# Reshaping a minibinder for a DUF433 protein

One valine, near the end of the target chain, is gripped in two ways: the starting binder surrounds its side chain with largely nonpolar groups and hydrogen-bonds to its backbone. It belongs to a DUF433 domain-containing protein from Chloroflexota, and its partner is an 81-residue helical minibinder.

Target sequence: MSTVMLSKTTYQRLQRKAQKSARTPDQVADELLRQQLAPKHAYIEVVEKITGPQAMIKGTRIPVSIIIGYLRMGETPESLVENILPHLTLAQVYDALSYYHDHQDEVEQELMENTEEYGRAYLRKHLGEEGYLRVTGQAK

Starting binder: SKTQAEIVREEFGLPPDEQLQSILDRAYEAVEAGTEASRKQYEEAEKELEQYLIETGLEHKAELVSAWEIEMRAQLRRKQQ

This is the structural model for those sequences.
């Protein structure tokens, strides 16, 4: 564990911000410093959701994870812009790739959760709710 | 009462086969244990199940089994957090 000395005033500001958002001062400080010390991603914003923060292309509702998902399925940034998400620019798509490589843990977690939702929906569709509960060990 | 492996076999429409039952039993035992060691055991059972589908000509069940495997891995992850 590493430590940094802060002025009394700076620490009080961290405490107030932490209290407003139900976080510890350590969490707030780490989040702010990562943002300021990380390379900037001009086309990406992090939006606070009920499920946690999610990186999105600014001015859209398109998460970075969706971009990465398409690329993993064999699409290219060019094909995304031309055929699938034509309101995006290549600069936005490549910035999402750059963000991913700077924040892999975050985006990988989201990709995993999205895959899980798809799998559950598939099981429910093909087995019904009761069949889904039975095969996943959740039935009585 | 039926074991979890019997339930899965029946719901997926898979044949009554001792090899398949053994694979599914080991998968559920690993998920129930929920340890790092059992994660490796689950991964082995998962590979055996996929190979079983190929060897027995049951590839048409692969998507259903895959969706189930995703949930089993999710249960393992949740227990290790």

That valine is the target's Val135. The binder approaches it and the neighbouring helical surface mainly through helices 1 and 4. Each design below is built on the best one so far, called the parent, and compared with it. However plausible they look, the structures and binding effects are all computed, not measured.

## 1. Positions 55 and 63

Aspartate in place of Glu55, with proline in place of Glu63: probably a neutral change, by prediction.

Binder position 55, in helix 3, has no lasting contact with the target in either form. In helix 4, Pro63 still rests against the target's Tyr122 but cannot make the glutamate's hydrogen bond, which suggests that this bond is dispensable. The target's Arg120 loses both a salt bridge to binder Glu71 and an unfavourable neighbour in binder Arg78, effects that may offset each other. The parent stays.

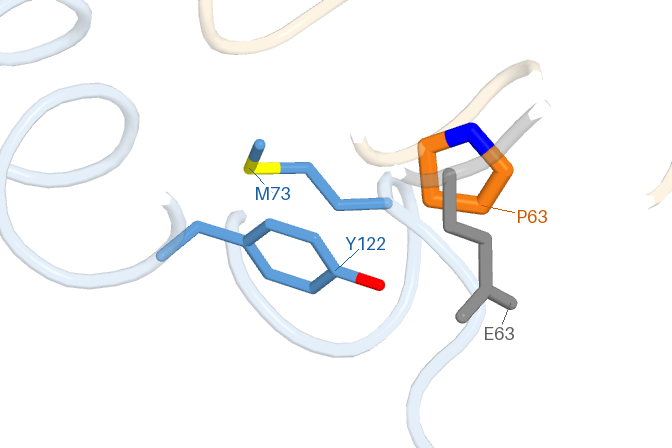
Proline in place of Glu63, with the old side chain gray, the new one orange, and target residues Met73 and Tyr122 blue. These views use one predicted model apiece and draw its polar contacts as dashes; the text goes by what most predictions agree on, which may be fewer bonds.

## 2. Positions 12, 63 and 70

The likely effect of leucine in place of Phe12, proline in place of Glu63 and glutamate in place of Ile70 is that predicted binding gets weaker.

Phe12, in helix 1, lies against the target's Leu127 and Val135, whereas the smaller leucine only grazes Leu127. In helix 4, Glu70 keeps the isoleucine's contact with target Thr115 but loses target Glu116, whose negative charge it shares. Since the proline is tolerated in design 1, thinner hydrophobic packing and charge repulsion are the likelier causes. Nothing is carried forward.

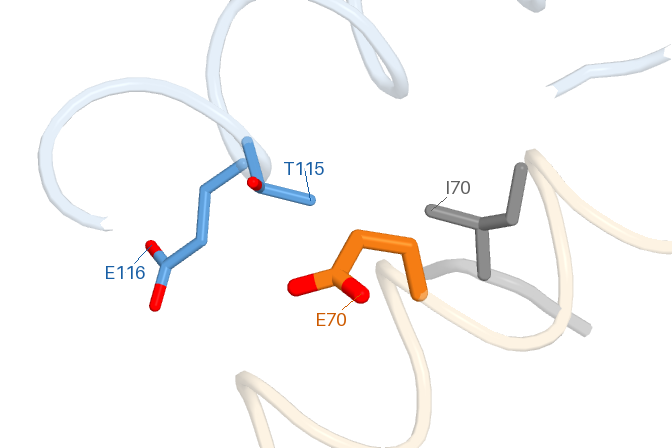
Glutamate in place of Ile70, beside target residues Thr115 and Glu116.

## 3. Positions 8 and 11

Think of phenylalanine in place of Val8 and leucine in place of Glu11 as a neutral pair for predicted binding.

Both sit in helix 1. Despite its size, Phe8 makes less contact with the target's Val135 than valine does. Leu11 gives up a salt bridge to target Arg134, while keeping Val135 and reaching Gly131, and binder Leu64 picks up target His126. New packing may compensate for the lost charge pair, but there is no net gain, and the parent remains.

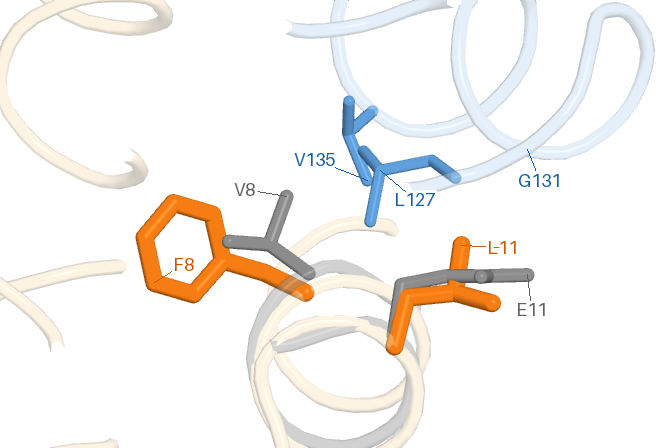
Leucine in place of Glu11 and phenylalanine in place of Val8 near target Leu127, Gly131 and Val135, with the parent overlaid on the new pose.

## 4. Positions 43 and 47

Where we put phenylalanine in place of Glu43 and glutamate in place of Lys47, this binder's predicted affinity climbs.

Neither of the old helix 3 residues holds on to the target. Now Phe43 settles against the target's Arg61, Ile62 and Ile66, and Glu47 forms a salt bridge with that arginine. An aromatic ring suits the isoleucines and an acid complements the positive charge, so either substitution could contribute.

The binder also shifts, bringing its Glu36 against target Asn83 and Pro86, while its Glu63 and Trp68 lose their hydrogen bonds to the target. This design becomes the parent.

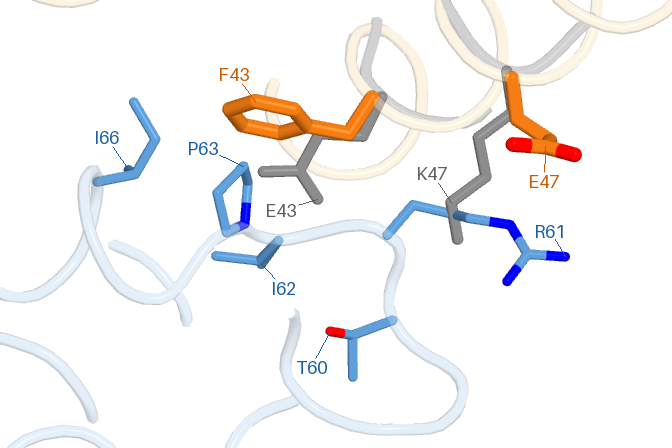
Phenylalanine in place of Glu43 and glutamate in place of Lys47 near target Arg61, Ile62 and Ile66, with the previous binder overlaid on the new pose.

## 5. Positions 47 and 73

If we introduce arginine in place of Glu47 and lysine in place of Arg73, what we see is much looser predicted binding.

Reversing the charge at 47 removes the salt bridge to the target's Arg61 and probably repels it. In helix 4, Lys73 keeps the arginine's charge but not its packing against target Ile66. Binder Glu36 also leaves the target, while Trp68 returns to target Val135, as though the binder were sliding back toward its starting arrangement. Both substitutions are dropped.

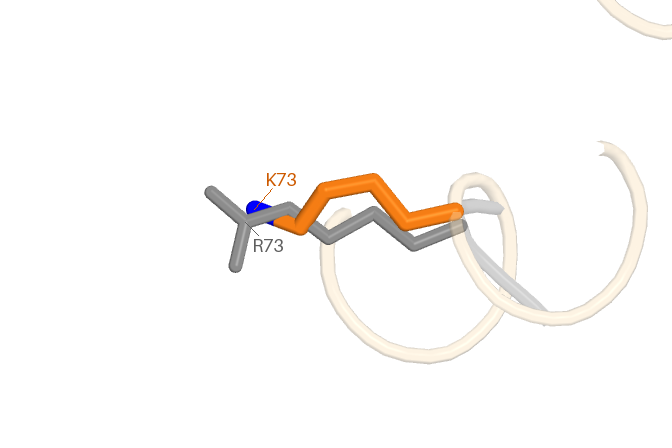
Lysine in place of Arg73, with the parent overlaid on the new pose and no target residue near enough to draw.

## 6. Positions 70 and 77

Arginine in place of Ile70, with lysine in place of Arg77: probably a worse binder, as modelled.

In the parent's helix 4, Ile70 lies against the target's Asn114 and Gly119. Arginine loses Gly119 but reaches target Tyr118 and hydrogen-bonds to the backbone of target Glu113. Lys77 still touches the target's Tyr70 and Met73, yet lacks the salt bridge to its Glu116. Binder Phe43 also loses target Arg61. The new contacts apparently fail to repay these losses, and we keep the parent.

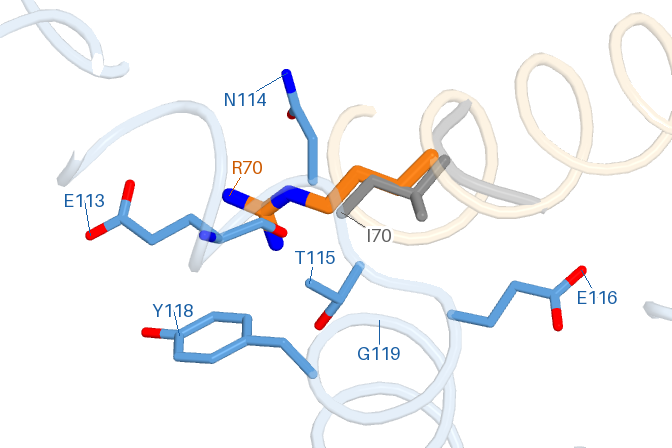
Arginine in place of Ile70, among target residues including Glu113, Asn114, Tyr118 and Gly119.

## 7. Position 36

The likely effect of alanine in place of Glu36 is that computed binding gets stronger.

This helix 3 glutamate touches the target's Asn83 and Pro86, while alanine touches only the proline. Elsewhere, binder Gln75 gains a hydrogen bond to the backbone of target Thr136, although other backbone bonds disappear. The contacts alone do not explain the gain. One possibility is that a methyl group fits against the proline without the cost of stripping water from a charge. Ala36 is carried forward.

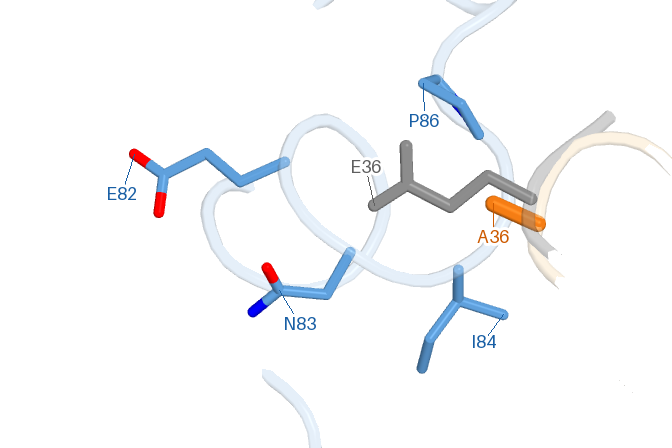
Alanine in place of Glu36, beside target residues Glu82, Asn83, Ile84 and Pro86.

## 8. Position 80

Think of methionine in place of Gln80 as a neutral substitution for modelled binding.

At the end of helix 4, glutamine touches the target's Ile84, and the flexible, nonpolar methionine extends that contact to its Tyr70 and Glu75. Hydrogen bonds reshuffle elsewhere, appearing at binder Gln4 and Arg73 and vanishing at Tyr28 and Gln75. A broader footprint need not mean a better design, and Gln80 stays.

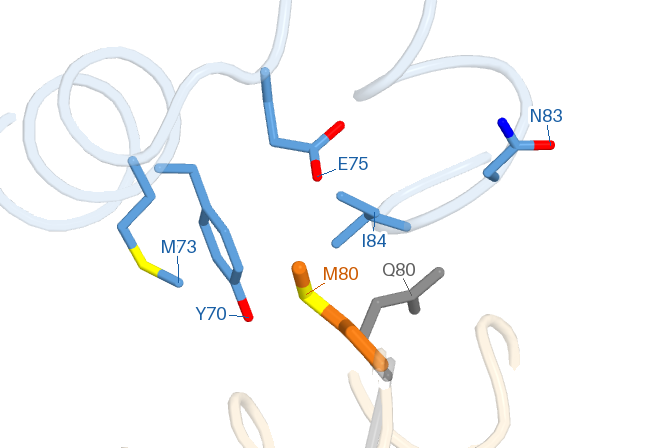
Methionine in place of Gln80, among target residues including Tyr70, Glu75 and Ile84.

## 9. Positions 4, 50 and 73

Where we put threonine in place of Gln4 and tryptophan in place of both Glu50 and Arg73, predicted affinity falls steeply.

In helix 1, the shorter threonine loses glutamine's hydrogen bond to the backbone of target Arg134. In helix 3, Glu50 lies along the target's Lys49 and Ile50 and bonds to the Ile50 backbone, none of which tryptophan maintains. Trp73 looks reasonable locally, meeting target Pro63 and Ile66 and removing a positive charge near Lys49. The lost backbone bonds may therefore matter most, though the substitutions cannot be separated here. All are discarded.

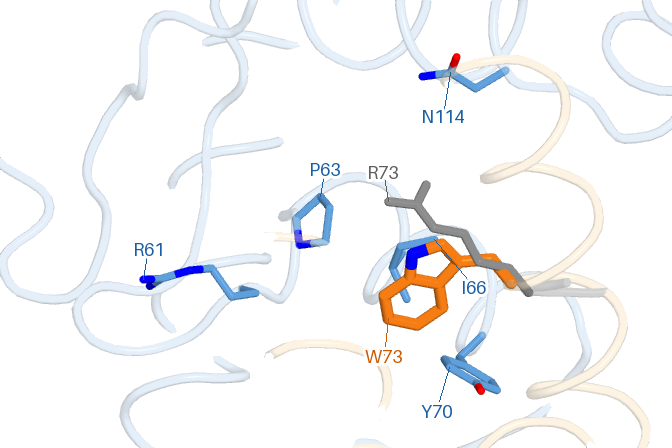
Tryptophan in place of Arg73, among target residues including Arg61, Pro63 and Ile66.

## 10. Positions 43 and 63

If we introduce glutamate in place of Phe43 and proline in place of Glu63, the expected result is far looser binding.

Glu43 touches the target's Arg61 but abandons its Ile62 and Ile66, and binder Arg73 loses Ile66 too. Pro63 keeps its contact with target Tyr122. Because the proline is tolerated in design 1, albeit in the earlier pose, uncovering the hydrophobic patch is the more plausible cause. The parent is retained.

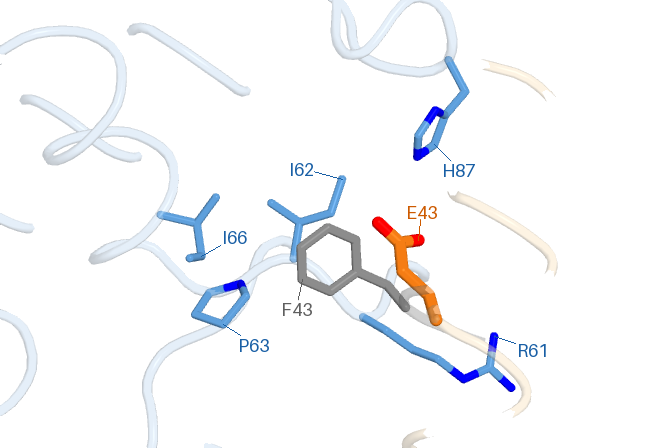
Glutamate in place of Phe43, among target residues including Arg61, Ile62 and Ile66.

## 11. Positions 36 and 80

Lysine in place of Ala36, with alanine in place of Gln80: probably a worse binder, according to the prediction.

Lys36 keeps the target's Pro86, adds its Asn83 and hydrogen-bonds to the backbone of its Glu82. Ala80 is too short to stay in touch with target Ile84. That loss could be responsible, or a long, charged residue may be costly at 36 whatever its sign, which would agree with design 7. Neither substitution is kept.

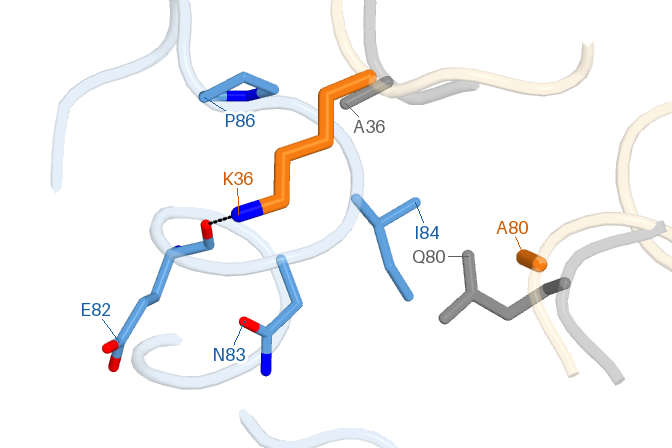
Lysine in place of Ala36 and alanine in place of Gln80, with target residues Glu82, Asn83, Ile84 and Pro86.

## 12. Position 50

The likely effect of aspartate in place of Glu50 is that predicted binding gets much weaker.

Aspartate has the same charge and is just one methylene shorter. Yet it loses the packing against the target's Lys49 and Ile50, along with the backbone hydrogen bond, and pairs with target Arg61 instead. Binder Gln80 also parts from target Ile84. Since a new salt bridge does not rescue the design, glutamate's value seems to lie in reaching that loop. Glu50 stays.

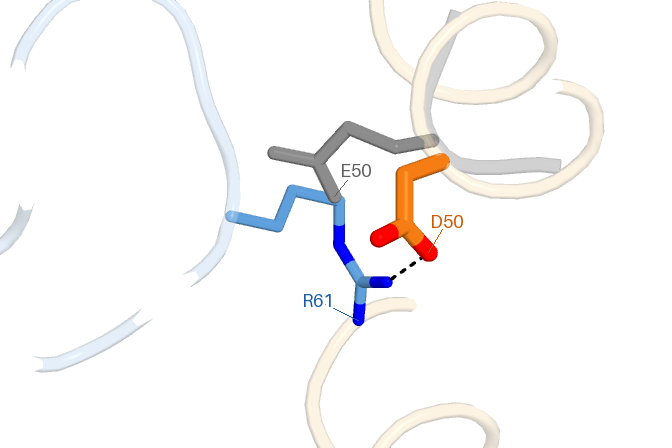
Aspartate in place of Glu50 beside target Arg61, with the parent overlaid on the new pose.

## 13. Positions 64 and 74

Think of alanine in place of Leu64 and glutamine in place of Ala74 as a downgrade to predicted binding.

Leu64, in helix 4, nestles against the target's Tyr122 and Leu127, whereas alanine only brushes its Tyr122 and Leu123. Gln74 touches target Glu116 as alanine does, but binder Arg77 loses its salt bridge to that glutamate. A hydrophobic gap, crowding around the charge pair, or both could account for the result. The parent stands.

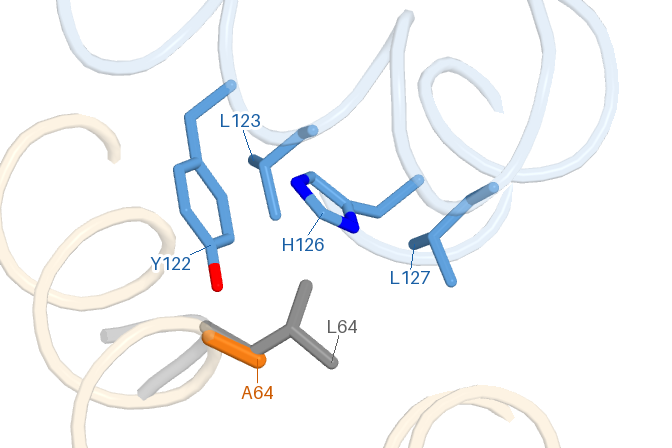
Alanine in place of Leu64, facing target residues Tyr122, Leu123, His126 and Leu127.

## 14. Positions 40, 66 and 75

Where we put arginine in place of Lys40, lysine in place of Ser66 and arginine in place of Gln75, modelled affinity climbs.

Arg40, in helix 3, preserves the contact with the target's His87, and Arg75, in helix 4, preserves the hydrogen bond to the backbone of its Thr136. The clearest local change is at 66, also in helix 4, where serine hardly reaches target Thr51 and the longer lysine rests against it. Binder Glu63 now meets Thr51 too, and Gln80 reaches target Tyr70. This added packing may help, but no single substitution can claim the gain. All three enter the new parent.

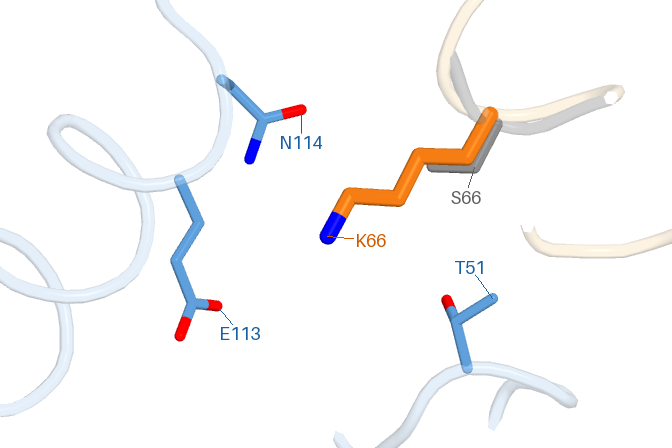
Lysine in place of Ser66, near target residues Thr51, Glu113 and Asn114.

## 15. Positions 36, 40 and 81

If we introduce proline in place of Ala36, lysine in place of Arg40 and arginine in place of Gln81, we see steady predicted binding.

Pro36, compact and uncharged like alanine, keeps the target's Pro86 and adds its Asn83. Lys40 still meets target His87, hinting that either basic residue serves there. Position 81, at the binder's tip, stays free of the target in both forms. The parent is unchanged.

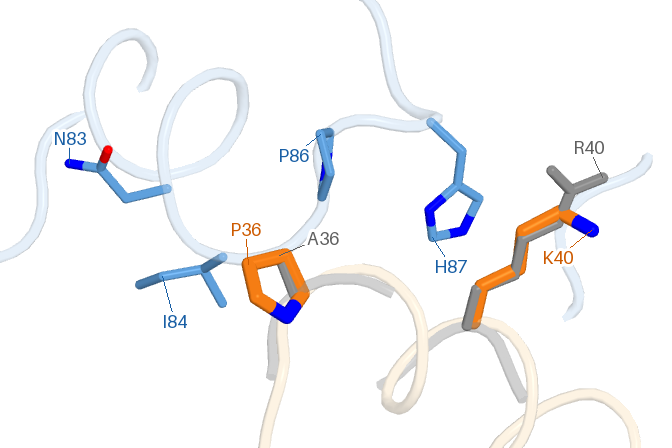
Proline in place of Ala36 and lysine in place of Arg40, with target residues Asn83, Ile84, Pro86 and His87.

## 16. Position 54

Tyrosine in place of Ile54: probably a neutral change in computed binding.

From helix 3, either side chain leans on the target's Ile50. Both offer nonpolar surface, and the tyrosine's ring and hydroxyl find no further partner, which may be why they add nothing. Ile54 stays.

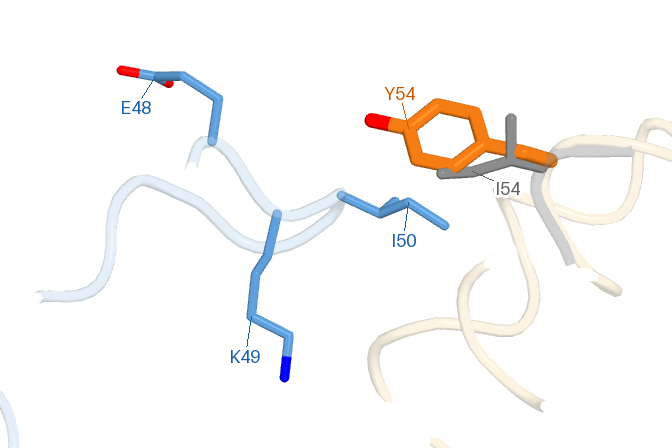
Tyrosine in place of Ile54, near target residues Glu48, Lys49 and Ile50.

## What this target wants

The best design overall is design 14, predicted to bind far better than the start. It carries Phe43 and Glu47 from design 4, Ala36 from design 7, and its own Arg40, Lys66 and Arg75.

Final binder: SKTQAEIVREEFGLPPDEQLQSILDRAYEAVEAGTAASRRQYFEAEEELEQYLIETGLEHKAELVKAWEIEMRARLRRKQQ

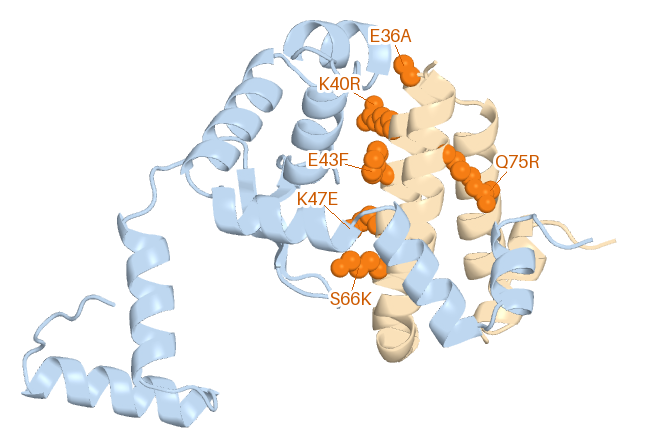
The final complex, with the target pale blue, the binder pale orange and the side chains that differ from the start as orange spheres.

The predictions favor a binder that holds the target's last helices while bringing helix 3 against its loops. Around the target's Tyr122, Leu127 and Val135, they favor hydrophobic binder residues, notably Phe12 and Leu64. Further along helix 4, the preferred set is Ile70, Arg73 against target Ile66, and a small Ala74 beside the salt bridge from Arg77 to target Glu116. Lys66, against target Thr51, is favored in company with Arg40 and Arg75.

In helix 3, the predictions favor an aromatic ring at 43 over the target's Ile62 and Ile66, an acid at 47 beside its Arg61, and a compact, uncharged residue at 36 against its Pro86. Position 50 calls for glutamate, long enough to reach the backbone of target Ile50. The preferences at 36 and 50 rest on single substitutions, while the rest are inferred from combinations.

The changes to avoid, on these predictions, are shrinking the hydrophobic residues, placing like charges beside the target's Arg61 or Glu116, and assuming that a side chain with the same charge will do the same job.